The target was a DNA-binding response regulator from Streptomyces. Its site was a largely helical surface, rich in leucine, valine and tyrosine and interspersed with charged side chains.

Target sequence: MLGPTSECIRAQTCCLSRWQRRYRENYLERISRLQHAGAMADLSQRDYERMLDIAVAVLESRTPESMWHLVGQEILEVLHATTTIFVDLRWRERTGHTEGWAPEWVGRTPLAELVVRRMEQQHPLFRYTASGQRRPATVDEVCDRVNWLRSDCFHEAYEIYGTTRQMALPLPATGDVIRGFIMGRPGRNFTGRETSLAARLQPLLRSVDIHVREMRRLAGADEGHGEPTDPATKARELGITPRELTVLNLLAQGLTAAAIARRLGISVRTVHAHLNGLYRKLETHDRLSTVLLAEDLGLTLPPAKGAHPRSP

The starting binder was a three-helix miniprotein of 71 residues: SIFAFIYNFVDHLLDFFSNFSDKTKKKIQILFYKFFEKIDNLKDDEDDDDSEEARKIMKEFLKKLKKVIKS

All structures and outcomes described here were computed predictions, and none was tested by experiment. Every change was made in the binder, and each mutant was built on and compared with the reference, meaning the best design up to that point.

## Mutant 1: M58D+K70N

M58D+K70N was predicted to bind more weakly, and the starting design remained the reference. In the binder's third helix, Met58 had rested against target Leu59, which aspartate only grazed. Asn70 lay closer against target Glu49 than the lysine had. Placing a carboxylate beside a leucine was a plausible cost, although the binder also shifted on the site and the two changes were not separated.

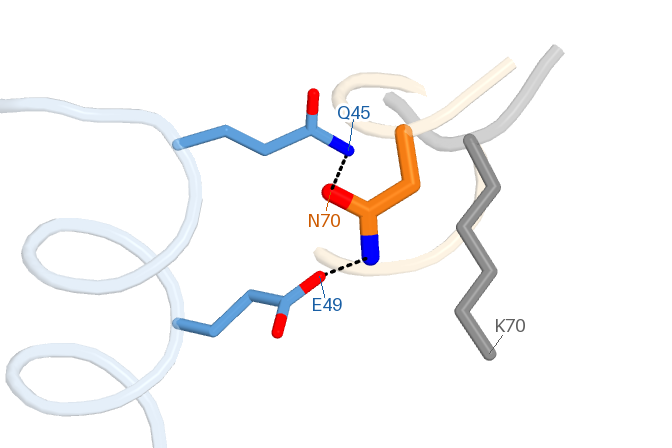
K70N near target Gln45 and Glu49, with the old binder laid onto the new pose; the old side chain is gray, the new one orange and the target's residues blue. Dashes in these pictures mark polar contacts in a single prediction; only those that persist from model to model count as bonds in the text.

## Mutant 2: D22K+Y33K

D22K+Y33K ranked about the same as the reference and was not kept. In the second helix, binder Asp22 had brushed target Gln35, while binder Tyr33 had covered target Leu28 and Ile31. Neither lysine held a lasting contact, which suggested that the tyrosine's packing was dispensable in this setting.

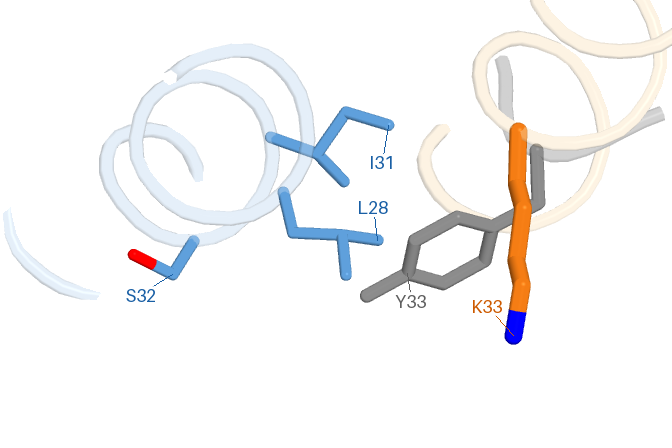
Y33K beside target Leu28, Ile31 and Ser32.

## Mutant 3: Y7M+N8L

With Y7M+N8L the modelled interface improved, and this mutant became the reference. In the first helix, binder Tyr7 had lain against target Trp19, Gln20 and Tyr23. The binder now shifted, and Met7 met target Tyr27 through packing and a backbone hydrogen bond. Binder Asn8 had scarcely reached the target, whereas Leu8 contacted target Leu293. Exchanging a little-used amide for a hydrophobic side chain may have helped, as may the flexibility of methionine, but their contributions could not be told apart.

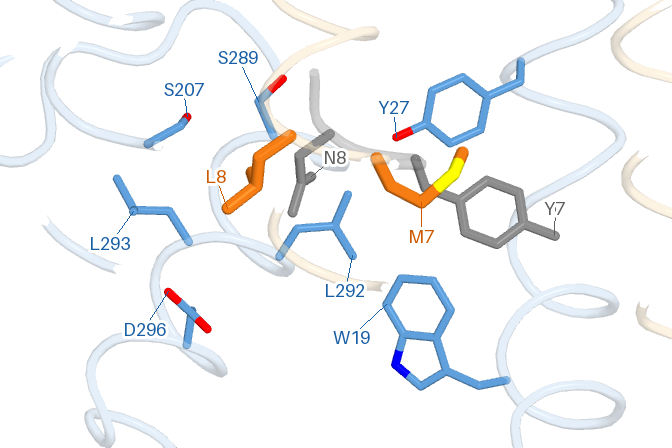
N8L and Y7M among target Trp19, Tyr27, Ser207, Ser289, Leu292, Leu293 and Asp296.

## Mutant 4: F9V+F36Y

The calculation strongly disfavored F9V+F36Y, and it was discarded. Binder Phe9, in the first helix, had occupied a hydrophobic patch formed by target Met51, Ile54, Ala55, Leu204 and Val208. Binder Phe36, in the second, had touched target Gln20, Arg24 and Tyr27. The mutant could not be placed reliably, so its contacts were unknown. Valine was probably too small to span the patch, though the added hydroxyl at position 36 could also have mattered.

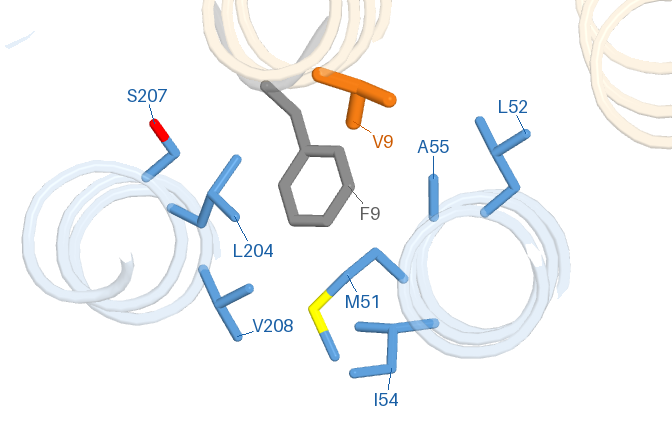
F9V, laid onto the earlier design's pose, among target Met51, Leu52, Ile54, Ala55, Leu204, Ser207 and Val208.

## Mutant 5: F17M+D44S

F17M+D44S was predicted to destabilize the complex, so the reference stood. At the end of the first helix, binder Phe17 had contacted target Leu34, while methionine instead met target Tyr48 and formed a backbone hydrogen bond with it. The loop change D44S removed only a glancing contact. Binder Phe9 and Leu13 lost their respective contacts with target Val208 and Leu204, so looser seating of the first helix was a possible cause.

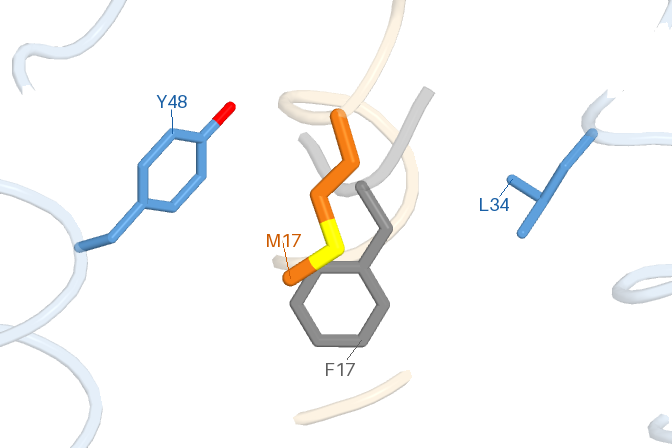
F17M with target Leu34 and Tyr48.

## Mutant 6: S18G+D48F+D49E+I69V

S18G+D48F+D49E+I69V was predicted to bind more tightly, and all four changes were carried forward. In the third helix, binder Ile69 had packed against target Tyr48, and Val69 reached both that ring and target Leu52. In the binder's loops, Gly18 gave up the serine's hydrogen bond to target His36, Phe48 made no stable contact, and Glu49 only skimmed target Tyr23.

Elsewhere, binder Ile6 gained contacts with target Ala55 and Leu59. The benefit may have come from better seating of the hydrophobic face, but no single change could be credited.

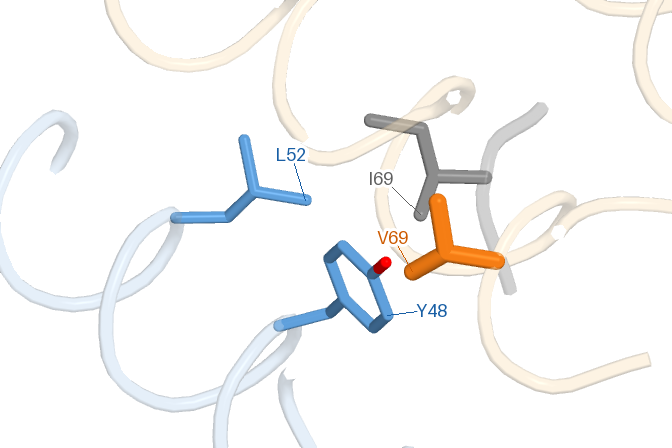
I69V beside target Tyr48 and Leu52.

## Mutant 7: F20L+F32Y

F20L+F32Y ranked far worse than the new reference and was dropped. Binder Phe20, in a loop, had leaned on target Tyr48, and leucine lost that contact. In the second helix, binder Tyr32 kept the phenylalanine's partners, target Tyr27 and Ile31, but brought a hydroxyl into largely nonpolar surroundings. Either change could have been costly, and the first helix also lost hydrogen bonds to target Asn26 and Tyr27.

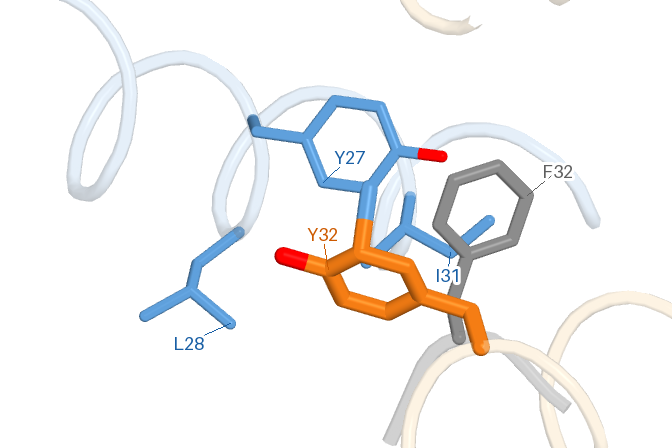
F32Y beside target Tyr27, Leu28 and Ile31.

## Mutant 8: I2L+F16N+D45E+L62V

With I2L+F16N+D45E+L62V the modelled interface deteriorated sharply, leaving the reference in place. Binder Leu2 lost the isoleucine's contact with target Val58. Binder Leu62 had covered target Ala55 and Val56, whereas valine touched target Leu59 instead. Binder Asn16 stayed against target Leu43 and Tyr48, but traded the phenylalanine's packing against target Arg200 and Leu201 for a hydrogen bond to the arginine. Binder position 45 remained off the interface. With three hydrophobic positions altered at once, the cause was ambiguous.

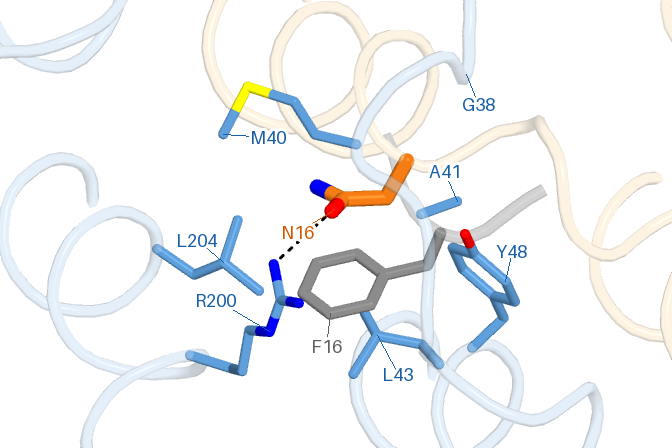
F16N among target Gly38, Met40, Ala41, Leu43, Tyr48, Arg200 and Leu204.

## Mutant 9: F3L+N19D

F3L+N19D left predicted binding essentially unchanged and was not adopted. Binder position 3, early in the first helix, moved from target Tyr23 to Trp19. In the following loop, Asp19 exchanged the asparagine's contact with target Ala39 for target Met40 and Ala41, including a hydrogen bond to the latter's backbone. These gains may have been offset by binder Ile6 parting from target Ala55 and Leu59.

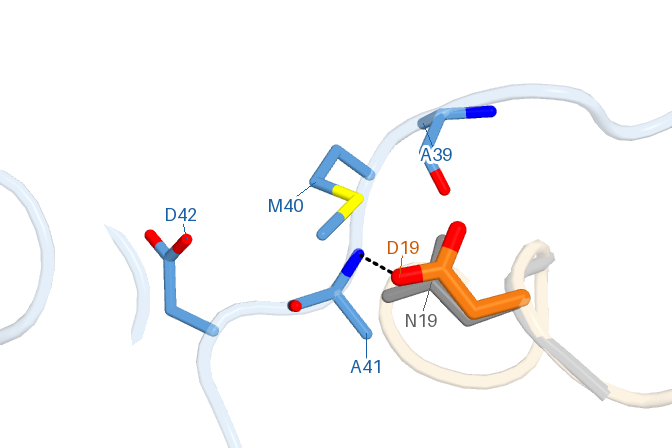
N19D beside target Ala39, Met40, Ala41 and Asp42.

## Mutant 10: V10I+K25R+E49D+L62V

V10I+K25R+E49D+L62V was predicted to bind much more weakly and was set aside. Binder Val10 had touched target Tyr27, yet the larger isoleucine found no steady partner. In the second helix, Arg25 retained target Leu34 but lost the lysine's contact with target Gln35 and its hydrogen bond to the backbone of target Ala37. E49D removed only a marginal contact. Binder position 62 again left target Ala55 and Val56 for Leu59, hinting that valine was too short there, although this change was never tested alone.

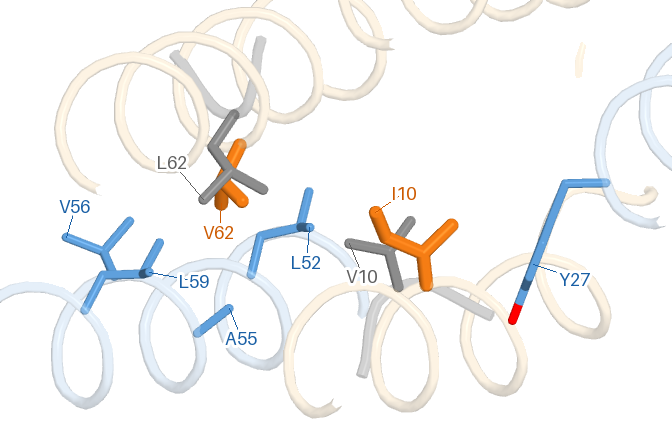
L62V and V10I with target Tyr27, Leu52, Ala55, Val56 and Leu59.

## Mutant 11: H12Q+L13F+D45E+S51T

H12Q+L13F+D45E+S51T was disfavored by the calculation, and the reference was retained. In the first helix, Gln12 preserved the histidine's contacts with target Pro203 and Leu204. Binder Leu13 had bridged target Met51, Leu52 and Leu204, whereas phenylalanine lay against target Tyr48 and Leu52. Neither loop change engaged the target. The contacts alone did not establish which change was responsible.

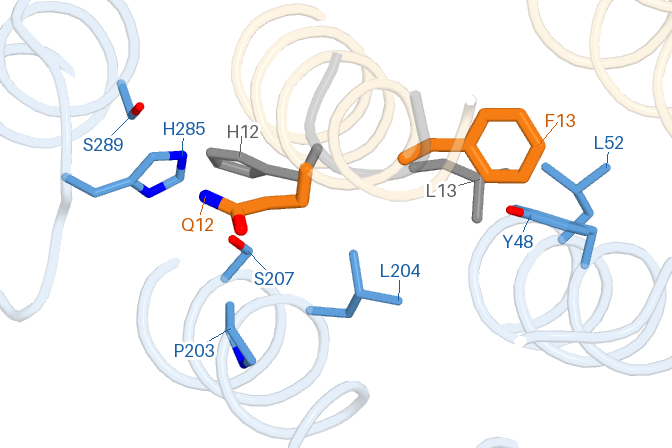
H12Q and L13F with target Tyr48, Leu52, Pro203, Leu204, Ser207, His285 and Ser289.

## Mutant 12: I2L+L65M

I2L+L65M was predicted to destabilize the complex greatly and was not kept. Binder Ile2 had contacted target Val58, Leu59 and His211, of which leucine retained only Leu59. In the third helix, Met65 touched target Leu52 as its predecessor had. Binder Phe9 also lost target Ile54 and Val208. Both mutants containing I2L thus fared very poorly, suggesting, without proof, that the branching of isoleucine helped seat the first helix.

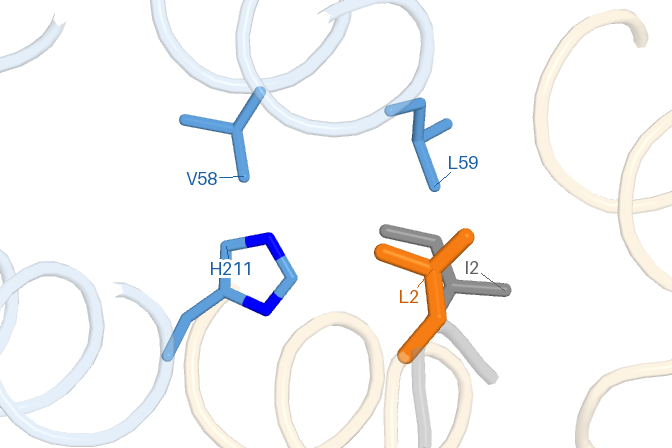
I2L beside target Val58, Leu59 and His211.

## Mutant 13: L13F+F16N

The calculation was about neutral toward L13F+F16N, and the reference stayed. Binder Phe13 exchanged the leucine's three partners for target Tyr48, while Asn16 again replaced aromatic packing against target Arg200 with a hydrogen bond. New contacts from binder Phe5 to target Ala55 and Leu204 may have compensated. Tolerance of this pair suggested that the losses in mutants 8 and 11 involved their other changes, unless these two offset each other.

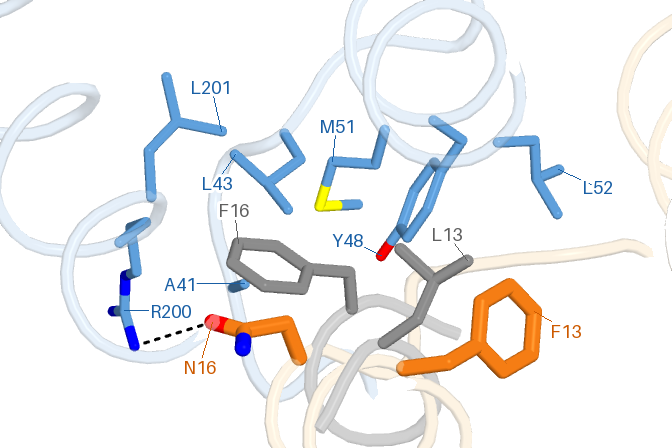
F16N and L13F among target Ala41, Leu43, Tyr48, Met51, Leu52, Arg200 and Leu201.

## Mutant 14: I28L+Q29K+F36L+F48Y

I28L+Q29K+F36L+F48Y ranked far worse and was rejected. In the second helix, Leu28 largely withdrew from target Leu34, and Lys29 lost the glutamine's hydrogen bonds to target Gln35 and the backbone of target Ile31. Binder Leu36 touched more of the target than phenylalanine had, and binder Tyr48 gained a hydrogen bond to the backbone of target Trp19. The losses may have outweighed these additions, since a lysine side chain cannot both donate and accept hydrogen bonds as an amide does.

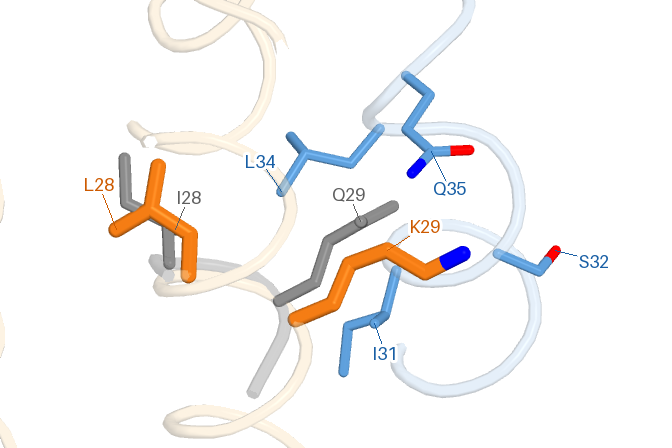
Q29K and I28L beside target Ile31, Ser32, Leu34 and Gln35.

## The resulting design

The best design was mutant 6, which carried Y7M+N8L+S18G+D48F+D49E+I69V. It ranked far better than the start, and its interface was predicted with confidence.

Final sequence: SIFAFIMLFVDHLLDFFGNFSDKTKKKIQILFYKFFEKIDNLKDDEDFEDSEEARKIMKEFLKKLKKVVKS

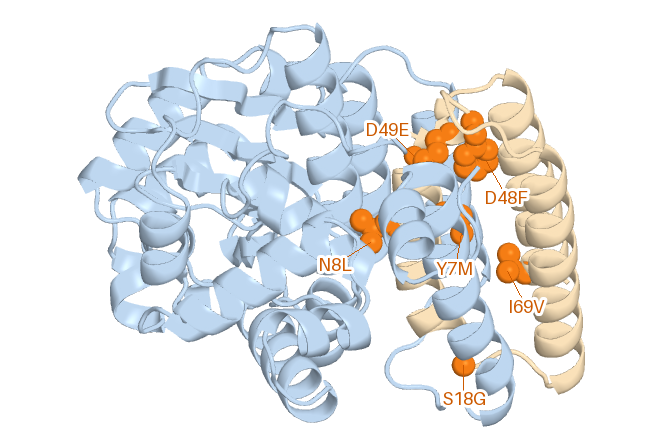
The whole final complex, with the target pale blue, the binder pale orange and the side chains that differ from the start as orange spheres.

The predictions favored a broad hydrophobic face centered on the binder's first helix. It had isoleucine at position 2 against target Val58, Leu59 and His211, and a large aromatic ring at position 9 between target Met51 and Val208. Methionine at 7 and leucine at 8 were favored as a pair, lying in the final model against target Tyr23 and Tyr27, and Leu288 and Leu292, respectively.

Around this core, the preferred binder kept Phe20 against target Tyr48, Phe32 against target Tyr27 and Ile31, Leu62 over target Ala55 and Val56, and Val69 beside target Leu52. Binder Lys25 and Gln29 supplied hydrogen bonds, while binder Asp11 and Asp15 paired with target Arg30. Binder positions 3, 19, 22 and 33 tolerated the changes tried, as did 13 and 16 when changed together.

Because every mutant combined several changes, the lessons for single positions remained inferences. On that basis, the predictions argued against shrinking binder positions 9, 20 or 62, altering the branching at 2, adding polarity at 32 or 58, and giving up the hydrogen bonds at 25 and 29.